Engineer: The target is an orphan protein from Alteromonadales, possibly a single domain of it: MTKAIKLNEDIYHLLVEKNFNHFTITALRNTLLALNDTYKEPDEARRFVYRQVMRLVDKGLLARDENPSPKRAQYSKTLLFKTSIFTRVTNDSIASLSQSQVIDKSFSNELLDAIKTYESEMTVLVSELEEYKRLIEANSNCYDAIVVLLEKGQARLLLIKGKLAALNNVQQVVVE

The starting design is a 74-residue minibinder: SNYFERMFDYFVLESKDGTERRRGSVEIIFDAVINKLDAGANPKDYVVKAYDKNGNELELTIYQFMAALAYNDQ

Here is the predicted structure of the unmutated complex.
Amino acid sequence: MTKAIKLNEDIYHLLVEKNFNHFTITALRNTLLALNDTYKEPDEARRFVYRQVMRLVDKGLLARDENPSPKRAQYSKTLLFKTSIFTRVTNDSIASLSQSQVIDKSFSNELLDAIKTYESEMTVLVSELEEYKRLIEANSNCYDAIVVLLEKGQARLLLIKGKLAALNNVQQVVVE
Amino acid sequence: SNYFERMFDYFVLESKDGTERRRGSVEIIFDAVINKLDAGANPKDYVVKAYDKNGNELELTIYQFMAALAYNDQ
């Protein structure tokens, strides 16, 4: 069962639809600035491109040049990229409160249930990550294989903490 | 809003050889990291440490740091 990998709609356009490959951060940023008014500020566009490209390197979908100095590093699609399925995600914000501020008891209970669910998932994930660290320490031969799992799990942990922060903020508003 | 900033108070960029250390906000450390990458630095030679308000530490590779920030892109 293959999970679809979510890409920002502009990154999807360039990498999947326009088939960009063997590119620098600067080249990709300049293309985004030329094609889309959303990215009006060059330094913010550079930061955005860096976050998106490095996320894909983290997932094993792009590879960074091993020896880029003295020139800027180039990024290339891996075999995993070429065999993966992607879906596009719009540039819209997703972390906003409902315009309806009338909160019933059912919604408050849904918030509490979501918080407990994420806290439970976090507890399990912390234990999983501790085990990966023990395995790496016990057997350096496994480092490259296990470090990918550890990095993925650490990113998931940060995601859960972000979701909990958002849910707690909403709960704080509801109480008032 | 950046939920990553809400979870952590400050960040530290450290070289693994112990010769470089810089503390700052997520924006300061992010800019420091991408400037090093543009200069040809190997991401494997660095770590980012995130600290919450209680002083709890989360150690991140450069790739993990960037991936976490990408979650909040709009």

Where does it sit?

Analyst: Mostly on a helical, arginine-rich patch of the target, where Arg46, Arg47, Arg51 and Arg55 surround Tyr50 and Met54. Binder helix 2 covers the Arg46 end, helix 3 reaches target Asp58, and a loop meets target Arg64. Binder helix 1 and strand 4 also touch target Leu158. All structures and binding outcomes here are computer predictions, not measurements.

Engineer: Taking that design as the reference, what does L37A in helix 2 do?

Analyst: It ranks far worse. Binder Leu37 rests against target Tyr50 and Met54, with a backbone hydrogen bond to Arg64. The variant has no reliable pose, but alanine is probably too short to cover that hydrophobic surface.

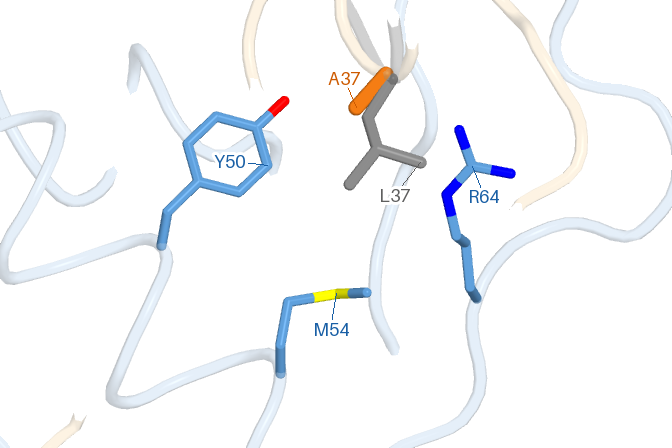
L37A is overlaid on the reference pose, with the old side chain gray, the new one orange, and target Tyr50, Met54 and Arg64 blue. Each close-up shows one of several predicted models, with close polar atoms joined by dashes; only those that persist from model to model count as bonds in the text.

Engineer: And Y63L, in helix 3?

Analyst: Predicted binding is reduced. Binder Tyr63 lies across target Met54, Val57 and Asp58, whereas the leucine variant cannot be placed with confidence. Leucine is hydrophobic, but may lack the ring's reach and flat face.

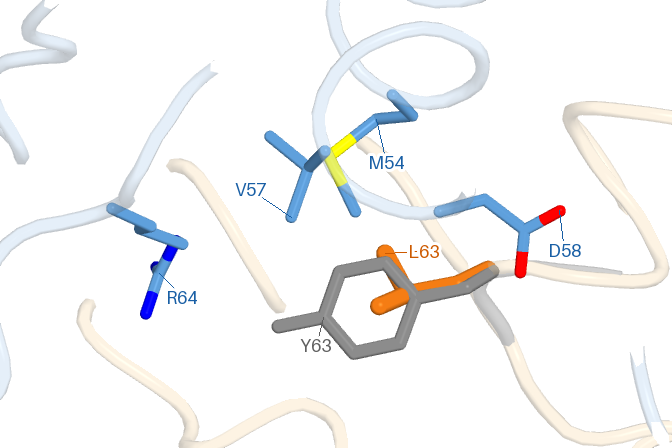
Y63L is overlaid on the reference pose beside target Met54, Val57, Asp58 and Arg64.

Engineer: What about A67V, a turn further along?

Analyst: The calculation disfavors it. Binder Ala67 sits against target Arg55 and Asp58, and with valine the pose becomes uncertain. A branched side chain may crowd this spot, and valine also suits helices less well.

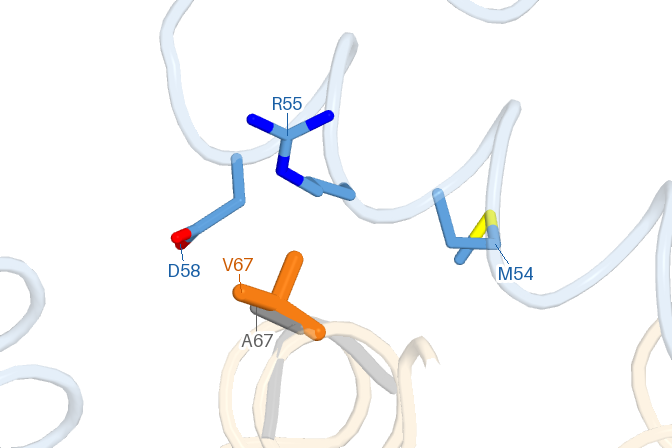
A67V is overlaid on the reference pose near target Met54, Arg55 and Asp58.

Engineer: And A67S at the same position?

Analyst: That ranks better and becomes the reference. The pose shifts, though binder Ser67 still touches target Arg55 and Asp58. A small polar group plausibly suits these charged neighbors, but no new hydrogen bond appears to explain the gain.

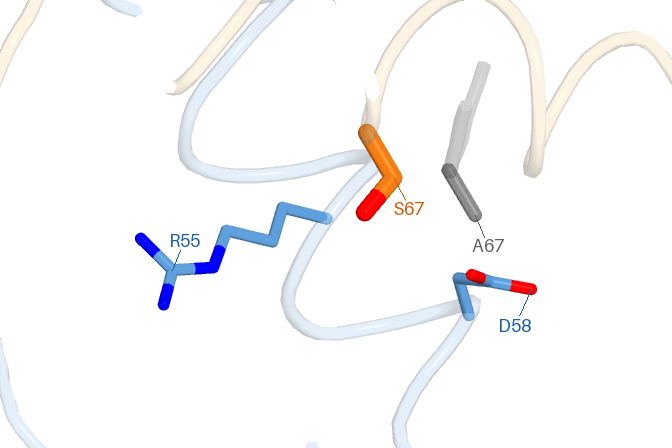
A67S is shown with target Arg55 and Asp58.

Engineer: How does M66F, next door, fare?

Analyst: It is predicted to impair binding. Binder Met66 contacts target Tyr50 and Met54, and phenylalanine adds Arg51. However, the binder moves and its Ser67 loses contact with target Arg55, which may outweigh the addition.

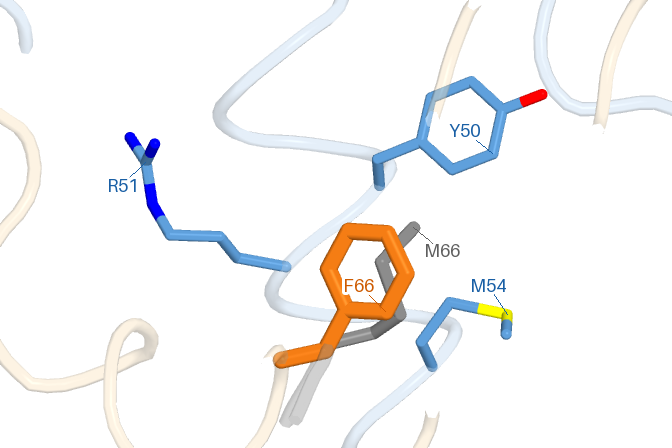
M66F is shown with target Tyr50, Arg51 and Met54.

Engineer: What about A39W in helix 2 together with P43Y in the following loop?

Analyst: The pair ranks far worse. Binder Ala39 has no steady target contact, while Pro43 leans on target Arg64. The variant yields no dependable pose. Added bulk or the loss of proline's rigidity could be responsible, and the two mutations cannot be separated.

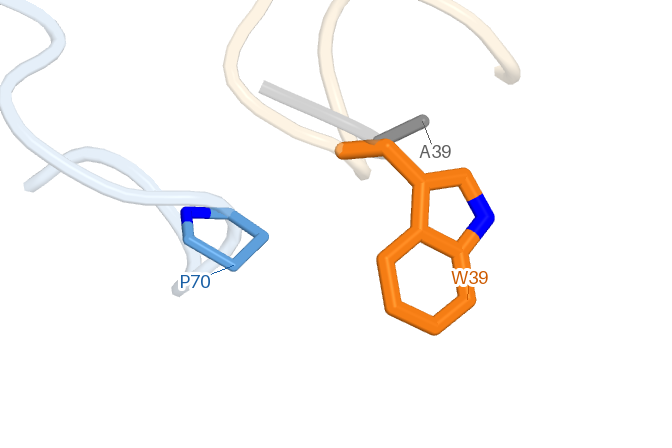
A39W is overlaid on the reference pose near target Pro70.

Engineer: And I34L in helix 2 with S67Y in helix 3?

Analyst: Predicted binding is greatly reduced. Binder Ile34 nestles against target Arg46 and Tyr50, and Ser67 against target Arg55 and Asp58. The variant's placement is uncertain. Crowding by tyrosine would fit the valine result, but leucine's different branching could matter too.

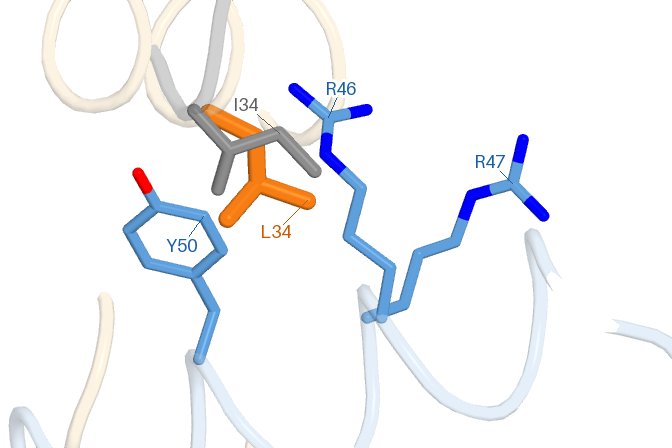
I34L is overlaid on the reference pose beside target Arg46, Arg47 and Tyr50.

Engineer: What happens with D38F in helix 2?

Analyst: It is strongly disfavored by the calculation. Binder Asp38 forms a salt bridge with target Arg46 and hydrogen-bonds to Tyr50. A phenyl ring offers neither the charge nor the oxygen atoms, and no convincing pose emerges.

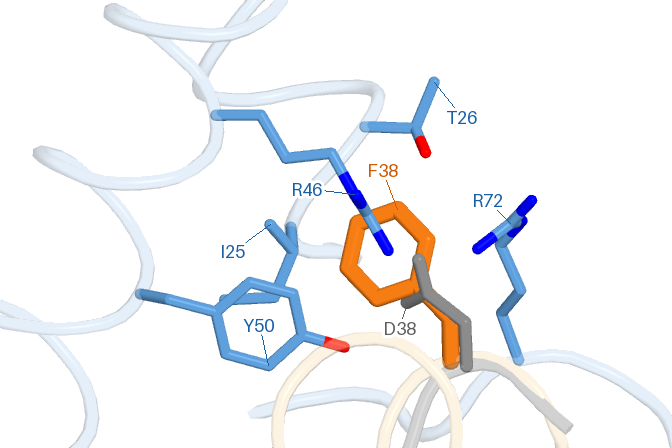
D38F is overlaid on the reference pose among target Ile25, Thr26, Arg46, Tyr50 and Arg72.

Engineer: And D38L?

Analyst: It also ranks far worse, again without a reliable pose. Leucine is closer to aspartate in shape, so losing the polar links to target Arg46 and Tyr50 explains both results better than ring size does.

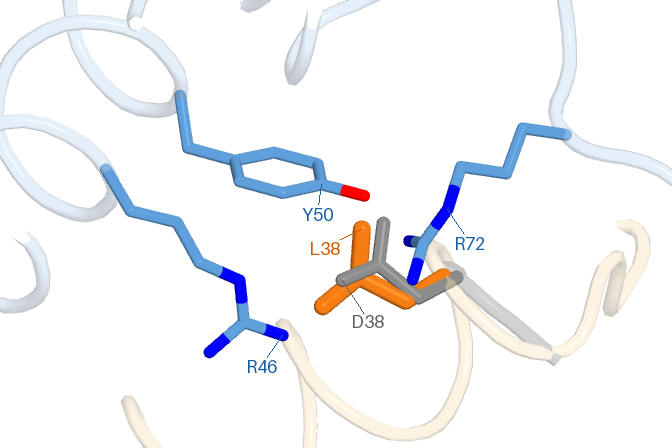
D38L is overlaid on the reference pose with target Arg46, Tyr50 and Arg72.

Engineer: What does F30E, earlier in helix 2, do?

Analyst: It is predicted to improve binding, and joins A67S in the reference. Binder Phe30 lies against target Arg47 and Arg51. Glutamate keeps the Arg47 contact and forms a salt bridge with Arg51, which binder Met66 also reaches in the shifted pose. A complementary charge seems to suit these arginines better than a ring.

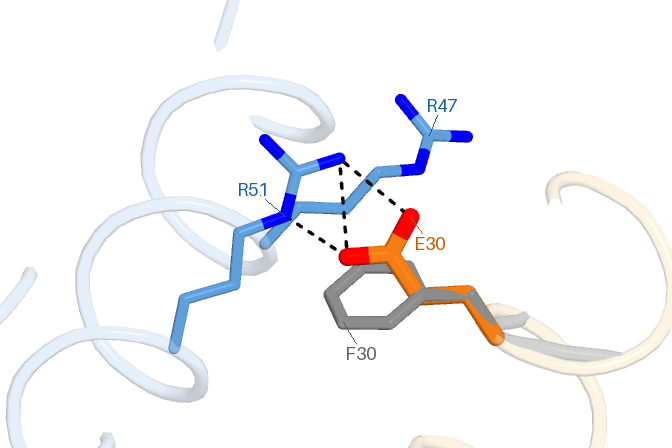
F30E is shown with target Arg47 and Arg51, with the old binder overlaid on the new pose.

Engineer: How about N42R, in the loop after helix 2?

Analyst: Predicted binding is essentially unchanged, so the reference stays. Binder Asn42 only grazes target Arg64, and after a shift in pose, arginine just brushes target Glu66. The opposite charges form no salt bridge, so one marginal contact apparently replaces another.

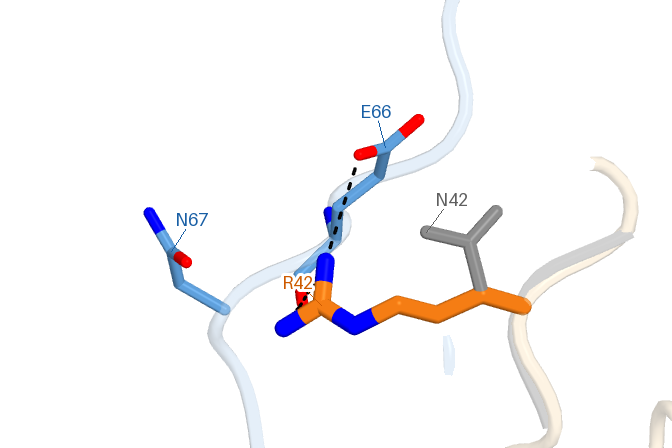
N42R is shown with target Glu66 and Asn67, with the old binder overlaid on the new pose.

Engineer: And N35V, in helix 2?

Analyst: That ranks far worse. Binder Asn35 hydrogen-bonds to target Arg46, which valine's side chain cannot do, and the variant has no trustworthy pose. The lost bond or valine's poorer fit in a helix may be the cause.

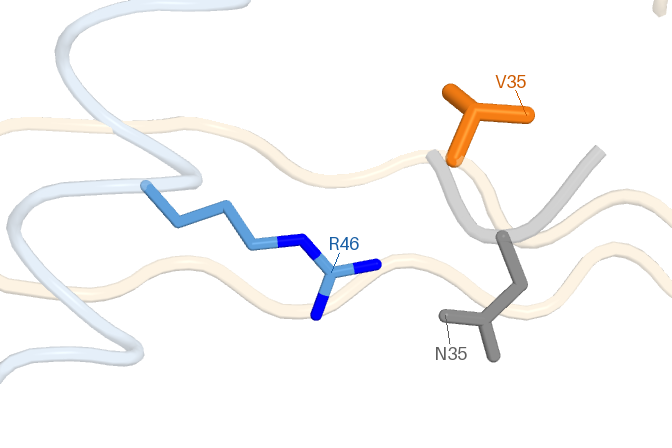
N35V is overlaid on the reference pose beside target Arg46.

Engineer: What about A70R, in helix 3?

Analyst: It is predicted to impair binding severely. Binder Ala70 fits against target Arg51 and Arg55. Arginine keeps only the Arg55 contact and brings like charges together, so repulsion and bulk are likely causes. As the binder shifts, its Asp73 loses target Phe48, although its Leu37 gains a backbone hydrogen bond to target Arg64.

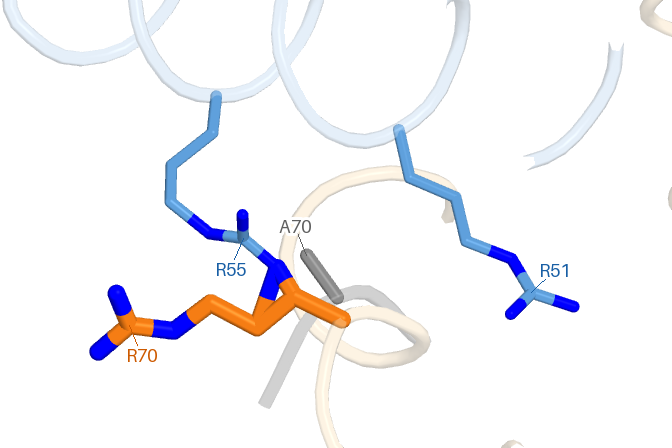
A70R is shown with target Arg51 and Arg55, with the old binder overlaid on the new pose.

Engineer: And M7Q in helix 1 combined with M66F in helix 3?

Analyst: The calculation favors the pair, and both enter the reference. Binder Met7 touches target Lys163, whereas Gln7 has no steady partner. Binder Phe66 meets target Tyr50, Arg51 and Met54, just as methionine does. The pose shifts, and binder Leu37 loses target Met54. These contacts do not explain the gain. M66F alone ranks worse before F30E is present, so its effect may depend on context, but neither mutation can take the credit separately.

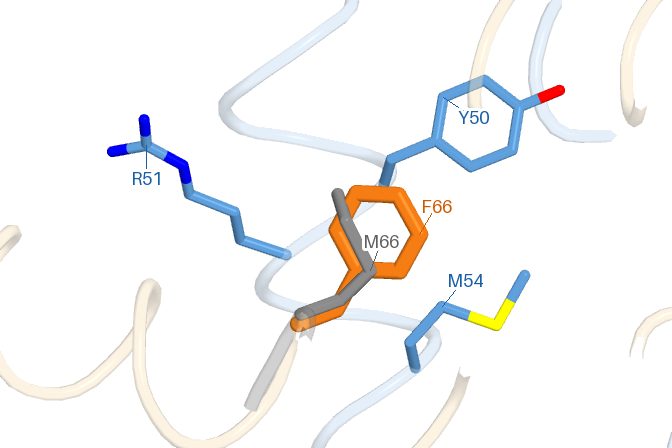
M66F is shown with target Tyr50, Arg51 and Met54, with the old binder overlaid on the new pose.

Engineer: What does N42S do in the loop?

Analyst: Predicted binding is improved, and the mutation is kept. Binder Asn42 skims target Arg64, while serine, in an adjusted pose, hydrogen-bonds to target Glu66. That defined bond may supply what the glancing contacts of asparagine and arginine do not.

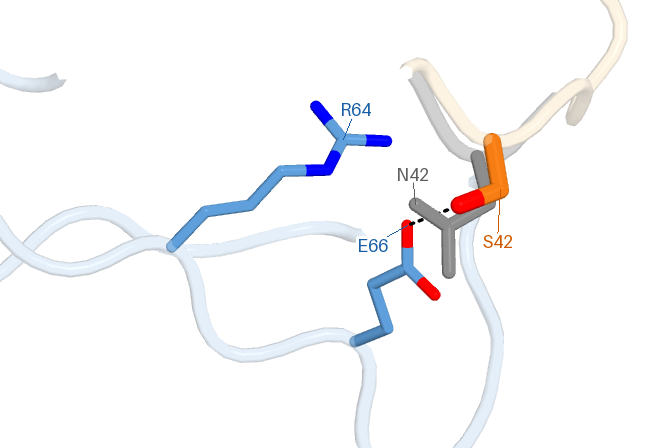
N42S is shown with target Arg64 and Glu66.

Engineer: Which design ranks best overall?

Analyst: The one carrying M7Q, F30E, N42S, M66F and A67S, which ranks far better than the start and has a confidently predicted interface: SNYFERQFDYFVLESKDGTERRRGSVEIIEDAVINKLDAGASPKDYVVKAYDKNGNELELTIYQFFSALAYNDQ

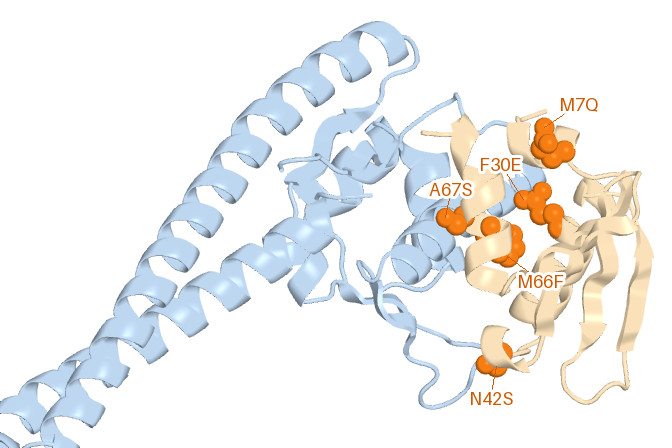
The final complex shows the target in pale blue and the binder in pale orange, with side chains that differ from the start as orange spheres.

Engineer: So what does this target want from a binder?

Analyst: The predictions favor acidic side chains facing its arginines: binder Glu30 and Asp73 at target Arg51, binder Asp31 at Arg47, and binder Asp38 at Arg46. They also favor substantial hydrophobic or aromatic side chains, with binder Ile34, Leu37, Tyr63 and Phe66 covering the surface around target Tyr50 and Met54, though Phe66 is favored only in combination. Near target Arg55, small residues such as binder Ser67 and Ala70 are preferred. In the loop, binder Pro43 rests on target Arg64, while binder Ser42 and Lys44 give target Glu66 a hydrogen bond and a salt bridge.

On the binder, the predictions argue against trimming Leu37 or Tyr63, making Asn35 or Asp38 hydrophobic, adding bulk at position 67, or placing a large positive side chain at position 70.